The target is an SRPBCC family protein from Chitinophaga.

Target sequence: METINKLAEDYAASLIKVQERRKHWQLQSKPFLHKHLKEITEKTKLNWKAGSNETMQNLESVFIVFDHEPSGIVEQSQFSVAQKIKIGGFLSFSQTRNGQVIAWISFPFIDGMTEEKAKNEILETIEPEELTEESVNRFMHKFLGEMIQWENDARDEIGFVRHK

Starting minibinder sequence: MTEEEMKFFVILPFLDVKPGEAMAMLKALKSDSEEADEILERISKRFSPEDKALIKEMREEMNKQ

Structure prediction before any mutation:
Amino acid sequence: METINKLAEDYAASLIKVQERRKHWQLQSKPFLHKHLKEITEKTKLNWKAGSNETMQNLESVFIVFDHEPSGIVEQSQFSVAQKIKIGGFLSFSQTRNGQVIAWISFPFIDGMTEEKAKNEILETIEPEELTEESVNRFMHKFLGEMIQWENDARDEIGFVRHK
Amino acid sequence: MTEEEMKFFVILPFLDVKPGEAMAMLKALKSDSEEADEILERISKRFSPEDKALIKEMREEMNKQ
């Protein structure tokens, strides 16, 4: 009975912790992310936009997303000229079911060419109160570093060679 | 980039879209034509019921304006 009572207390505490995370997200973390990511878009000259998905309460996200753009790779055929479109990468801070936040990125890809589909990478699972100017800037540095590396890597997109 | 386009790009990694069809899907979402209906039906054939509903809602939002 003593161990059951201890576990019951731990379970009750875990429920309270989830509620506290969700409260902190709504009152502090989400407003801060909206403001800080918007400021980054305003202070830079990149083709990106900050936004959020708030359609499901307590499973919301706030993100910064590169717009789609011409890749500069042009396919010419007998009947058409078409430029392959690069679909942009993004950095997202997404609530999880227990109120923790996942910082993660989705990589760019060129539609119909190389990887054909975005690759995703989880950076870190964090507490909402850990979302500060310092930590978000650290994630932004990581994100932009990965975007730079993606642009610098030719992969297998070369003339005369078809990817598999 | 519109708000609705941005939402599409964020959900795209979770959709079961065949290689090379992402931009065709975006173009079809922006249209209410019968041709767009056929394109979306083809592209979303393997989508879960939840993803099909999401795409339908997204298309409605894109075409309100």
């Amino acid at each position: 009975m003593e161990t059951i009572n201890k576990l019951a207390e731990d379970y009750a505490a875990s429920l309270i912790k989830v509620q506290e995370r969700r409260k902190h997200w709504q009152l502090q973390s989400k407003p801060f992310l909206h403001k800080h990511l918007k400021e980054i878009t305003e202070k830079t000259k990149l083709n990106w936009k900050a936004g959020s998905n708030e359609t499901m309460q307590n499973l919301e996200s706030v993100f910064i997303v590169f717009d789609h753009e011409p890749s500069g790779i042009v396919e010419q055929s007998q009947f058409s000229v078409a430029q392959k479109i690069k679909i942009g990468g993004f950095l997202s801070f997404s609530q999880t079911r227990n109120g923790q936040v996942i910082a993660w990125i989705s990589f760019p890809f060129i539609d119909g060419m190389t990887e054909e589909k975005a690759k995703n990478e989880i950076l870190e699972t964090i507490e909402p109160e850990e979302l500060t100017e310092e930590s978000v800037n650290r994630f932004m540095h990581k994100f932009l570093g990965e975007m730079i590396q993606w642009e610098n890597d030719a992969r297998d997109e070369i003339g005369f060679v078809r990817h598999k | 980039m519109t708000e609705e386009e941005m939402k599409f790009f964020v959900i795209l990694p979770f959709l079961d879209v065949k290689p090379g069809e992402a931009m065709a899907m975006l173009k079809a979402l922006k249209s209410d034509s019968e041709e767009a209906d056929e394109i979306l039906e083809r592209i979303s054939k393997r989508f879960s019921p939840e993803d099909k509903a999401l795409i339908k809602e997204m298309r409605e939002e894109m075409n309100k304006q």

All structures and binding outcomes described here are predicted by computation, not measured.

The first variant changes binder proline 19 to serine, and my read is a probable gain in predicted affinity. The loop proline only rests against target Glu116. Serine keeps that contact and adds hydrogen bonds to the backbone of target Gly112 and Thr114, which seem to outweigh a lost salt bridge between binder Glu3 and target Lys49. Ser19 is carried forward.

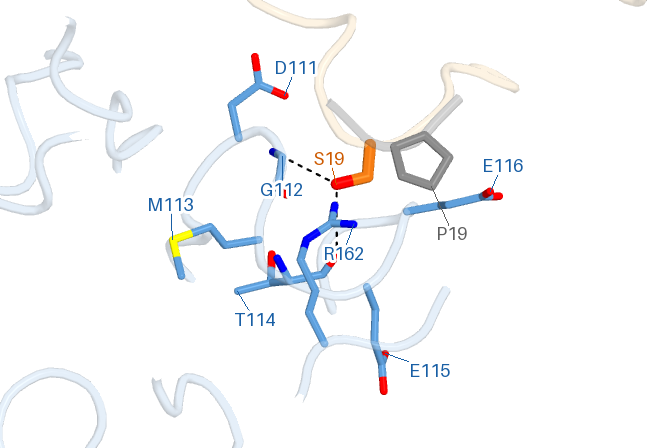
Proline 19 (gray) to serine (orange), with target Gly112, Thr114 and Glu116 in blue. Only one of the repeated predictions is pictured each time, with dashes for its possible hydrogen bonds; some don't hold up in repeat predictions, and the text doesn't count them.

Carrying serine 19 to asparagine, the binder is predicted to roughly match the best design so far. Asparagine makes the same hydrogen bonds and also leans on target Gly112, to no evident benefit. Either small polar side chain appears to suit this stretch of target backbone, and serine stays.

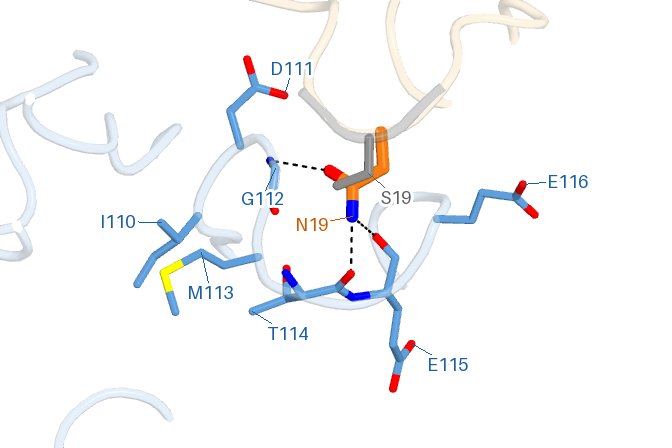
Serine 19 to asparagine, beside target Gly112, Thr114 and Glu116.

Predicted affinity for glutamate 3 to tryptophan is severely compromised. Glu3, in the first helix, only grazes target Gly51 and Ser52, yet with tryptophan the binder cannot be placed reliably. The ring may be too bulky, though such slight contacts do not establish a cause. Glu3 stays.

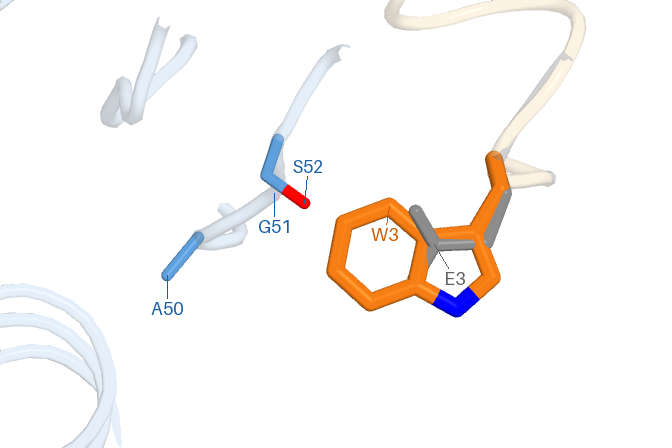
Glutamate 3 to tryptophan, overlaid on the earlier pose near target Ala50, Gly51 and Ser52.

I read glycine 20 to serine as a probable large loss in computed affinity. The backbone of this loop glycine hydrogen-bonds to target Asp111, and the variant has no dependable bound structure. The loop may need a conformation or a close approach that only glycine allows, and Gly20 remains.

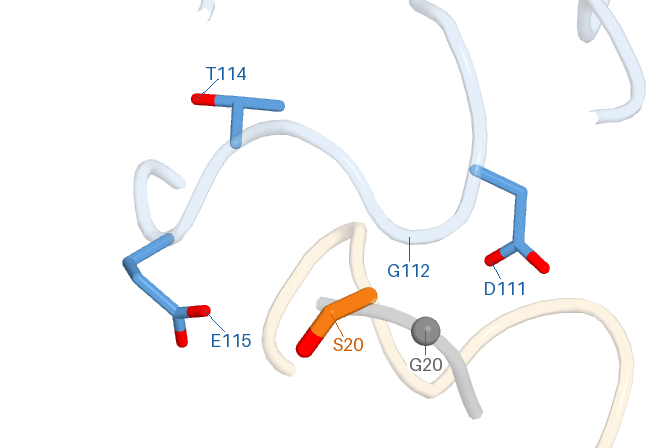
Glycine 20 to serine, near target Asp111 and Gly112.

With alanine 22 to valine, the modelled interaction is stronger than that of the best design so far. This second-helix position keeps its backbone hydrogen bond to target Asp111 and now also packs against target Ile87, Phe109 and Asp111. The branched side chain likely covers hydrophobic surface that alanine cannot reach. Val22 is kept alongside Ser19.

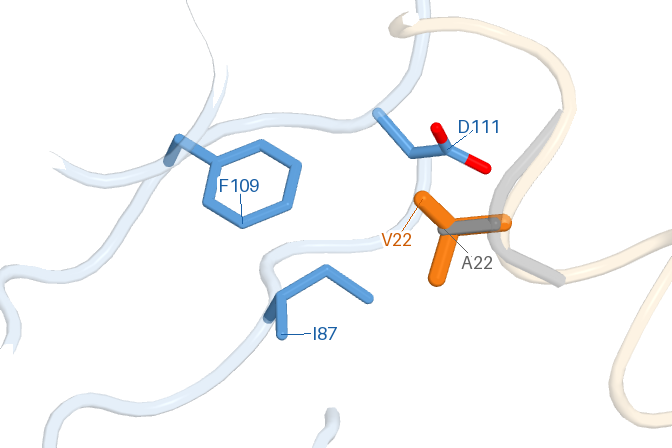
Alanine 22 to valine, with target Ile87, Phe109 and Asp111.

For phenylalanine 9 to leucine, expected affinity is reduced. From the first helix, the ring lies against target His68 and Ile87, whereas leucine leaves both and meets target Val65. The smaller side chain seems a poor replacement for a broad aromatic face, and Phe9 is retained.

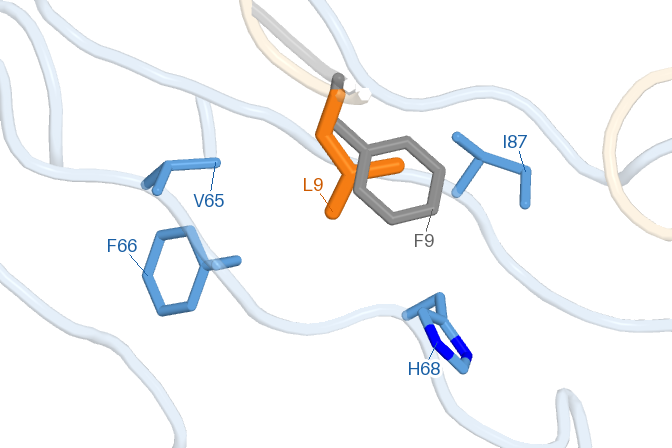
Phenylalanine 9 to leucine, among target Val65, His68 and Ile87.

My read on alanine 53 to glutamine is probably no real difference in predicted binding. Neither residue makes lasting contact with the target from the fourth helix, which plausibly explains the indifference. The substitution is not adopted.

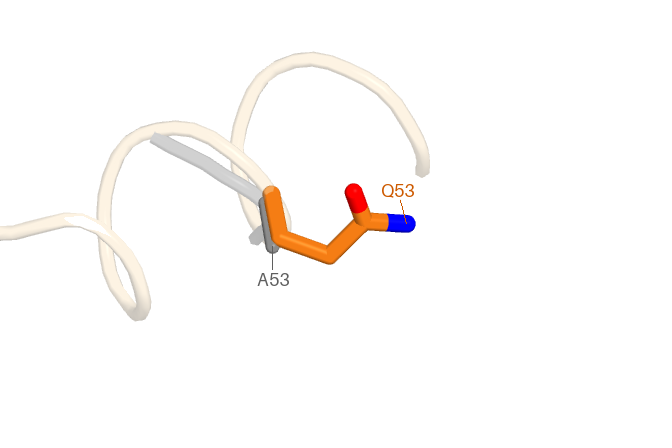
Alanine 53 to glutamine, with no target residue close enough to draw.

Carrying methionine 23 to threonine, the binder is expected to bind more weakly than the best design so far. Methionine reaches from the second helix across target His68, Ile85 and Ile87, while threonine reaches only Ile85. The backbone hydrogen bond to target Asp111 survives, threonine adds another bond to that residue, and binder Leu26 picks up target His68. These gains apparently cannot replace the long nonpolar side chain, so Met23 stays.

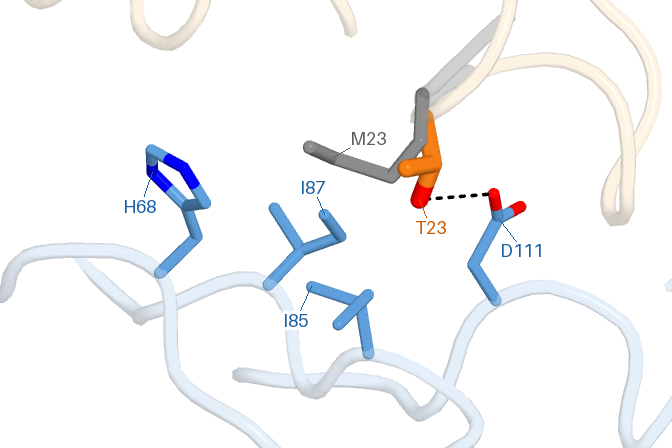
Methionine 23 to threonine, with target His68, Ile85, Ile87 and Asp111.

For phenylalanine 9 to leucine together with glutamate 57 to glutamine and methionine 62 to leucine, predicted affinity is sharply reduced. Leu9 holds target Ile87 but not His68. In the fourth helix, Gln57 brushes target Thr55, and position 62 still has no lasting contact. Among other shifts, binder Gly20 loses its hydrogen bond to target Asp111, and Ser19 trades target Gly112 for Glu116 as a bonding partner. Leu9 probably contributes, given its result alone, but the further loss cannot be assigned to one substitution. None is kept.

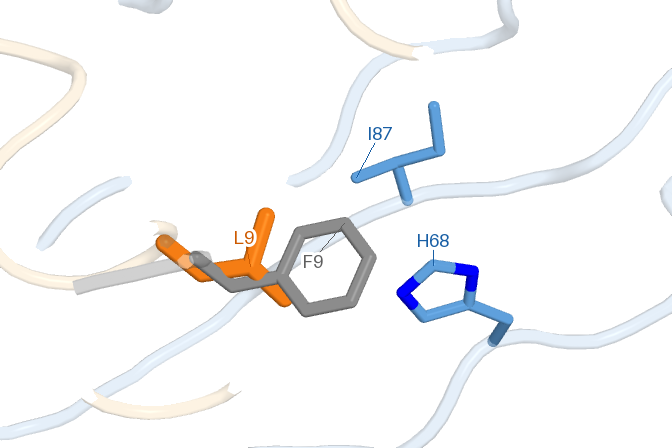
Phenylalanine 9 to leucine, beside target His68 and Ile87.

Glycine 20 to phenylalanine reads as a likely large drop in modelled affinity. Phe20 merely skims target Asp111 and Gly112. Binder positions 20 and 22 both lose their backbone hydrogen bonds to Asp111, and Ser19 loses its bond to Gly112. Since small, polar serine also fares badly here, the likely problem is having a side chain at all. Glycine stays.

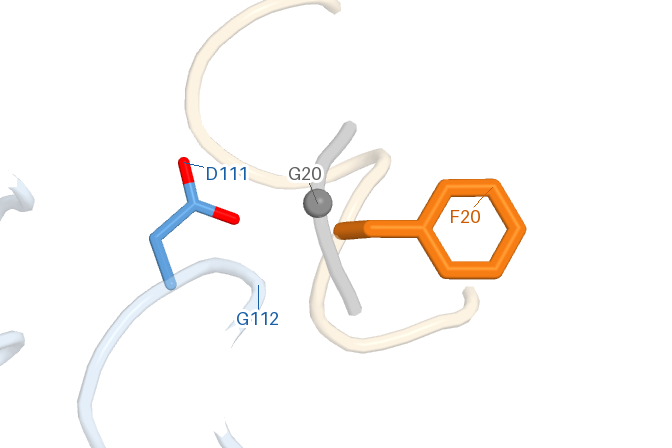
Glycine 20 to phenylalanine, next to target Asp111 and Gly112.

With methionine 6 to glutamine, serine 19 to isoleucine and glycine 20 to histidine, the computed interaction is far weaker than that of the best design so far. No trustworthy pose emerges. Beforehand, Met6 in the first helix covers target Lys49, Ala50, Gly51, Phe63 and Val65, while Ser19 uses a hydroxyl that isoleucine lacks. Replacing Gly20 could be enough to explain the loss, but the effects cannot be separated. All three are dropped.

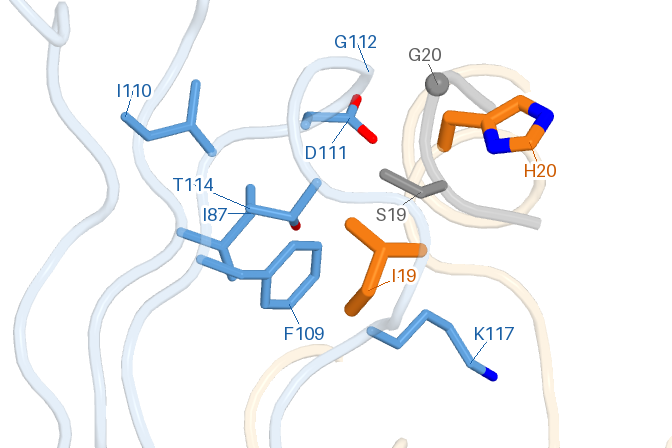
Serine 19 to isoleucine and glycine 20 to histidine, overlaid on the earlier pose near target Asp111, Gly112 and Thr114.

Expected affinity for phenylalanine 9 to tyrosine, glutamate 21 to leucine and valine 22 to isoleucine is badly compromised. Binder Phe9 and Val22 both sit against target Ile87, while Glu21 hardly reaches target Asp111. Enlarging the first two might crowd their shared patch, but the variant's placement is too uncertain to show this or single out a substitution. It is set aside.

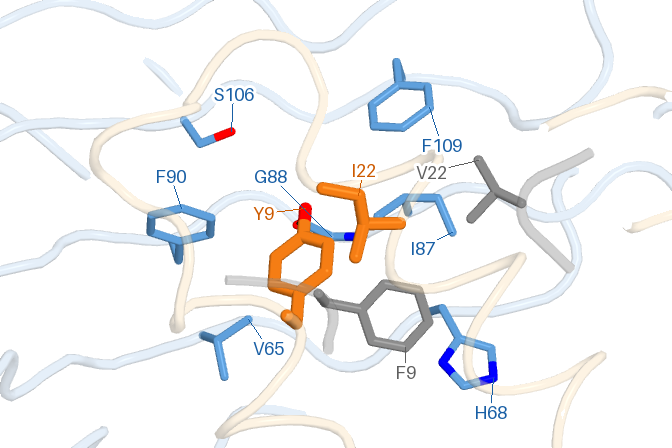
Phenylalanine 9 to tyrosine and valine 22 to isoleucine, around target His68, Ile87 and Phe109.

My read on proline 13 to tyrosine is a probable steep loss in predicted affinity. This first-helix proline nestles against target Phe90 and Asn120, and tyrosine leaves no convincing bound arrangement. A large aromatic ring probably does not fit there, and Pro13 remains.

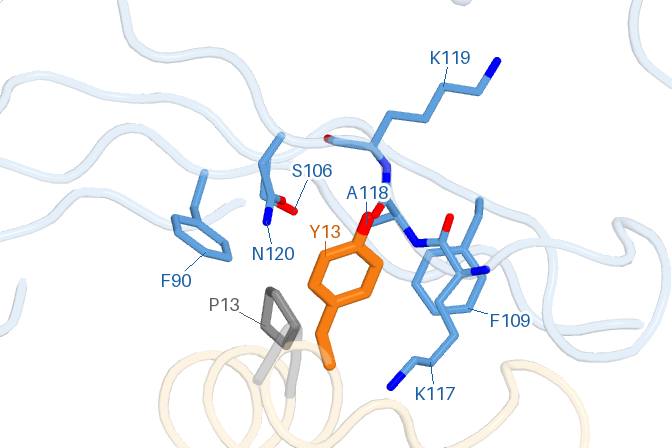
Proline 13 to tyrosine, overlaid on the earlier pose near target Phe90 and Asn120.

Carrying threonine 2 to serine, methionine 6 to alanine and isoleucine 11 to alanine, the binder is predicted to bind more strongly than the best design so far. Position 2, in the opening loop, still grazes target Lys49. In the first helix, Ala6 reduces methionine's broad packing to light touches on target Lys49, Phe63 and Val65, and Ala11 gives up a faint contact with target Asn53. Binder Val10 gains target Val65 and Pro13 gains target Trp104, while Met1 loses its backbone hydrogen bond to target Asp67 and Leu12 leaves target Phe109. Smaller side chains may let the helix settle differently, but the contacts do not clearly explain the gain, and no substitution can be credited alone. All three are carried forward.

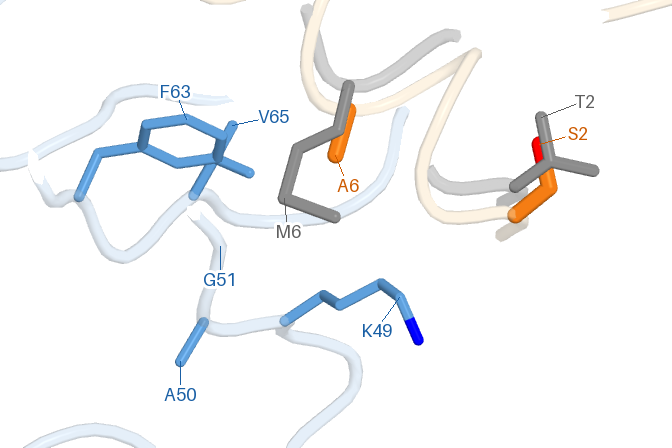
Methionine 6 to alanine and threonine 2 to serine, near target Lys49, Phe63 and Val65.

For leucine 12 to proline, modelled affinity is greatly diminished. The Leu12 backbone hydrogen-bonds to target Lys117, and the variant cannot be positioned with confidence. Proline has no amide hydrogen and, directly before Pro13, may distort the first helix. Leu12 stays.

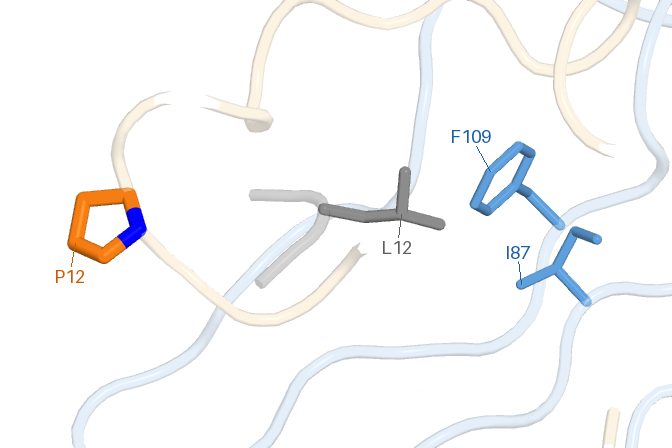
Leucine 12 to proline, overlaid on the earlier pose beside target Ile87 and Phe109.

Proline 13 to tyrosine, now made in the design carrying Ser2, Ala6 and Ala11, reads as a probable large loss in computed affinity. Proline here lies against target Phe90 and Trp104, and tyrosine again yields no reliable pose. Trimming the helix elsewhere apparently makes no room for the ring, so proline is kept.

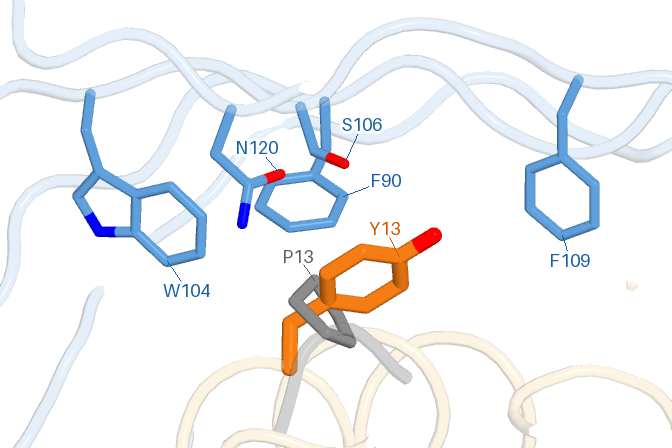
Proline 13 to tyrosine, with target Phe90 and Trp104.

The best design overall carries threonine 2 to serine, methionine 6 to alanine, isoleucine 11 to alanine, proline 19 to serine and alanine 22 to valine. It is predicted to bind far better than the starting design, with a confidently modelled interface.

Final sequence: MSEEEAKFFVALPFLDVKSGEVMAMLKALKSDSEEADEILERISKRFSPEDKALIKEMREEMNKQ

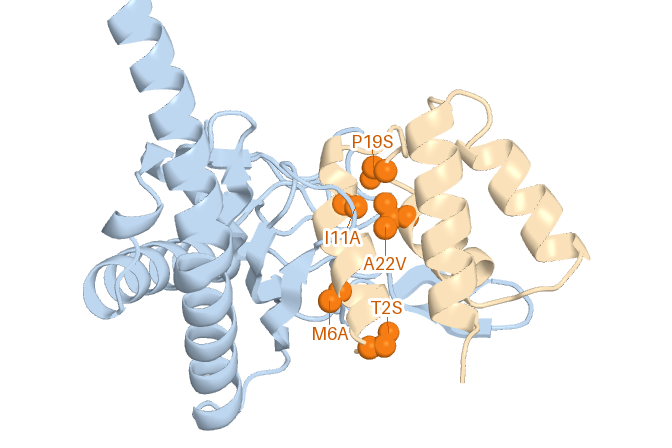
The final complex, with the target pale blue, the binder pale orange and the substituted side chains as orange spheres.

The predictions favor a binder that combines hydrophobic packing with a hydrogen-bonding loop. Around target His68, Ile85, Ile87 and Phe109, they prefer aromatic Phe9, branched Val22 and long, nonpolar Met23. Binder Val10, compact Pro13 and Phe14 cover target Phe63, Val65, Phe90 and Trp104, although positions 10 and 14 are untested. Binder position 19 does best with a small polar side chain that bonds to the backbone of target Gly112 and Thr114, and position 20 with glycine. The binder's own backbone holds target Asp111 through positions 20, 22 and 23, and target Lys117 through positions 12, 15 and 17. Smaller residues at binder positions 2, 6 and 11 are favored as a set.

The predictions argue against replacing binder Gly20, putting large aromatics at position 3 or 13, introducing proline at 12, or shrinking Phe9 or Met23.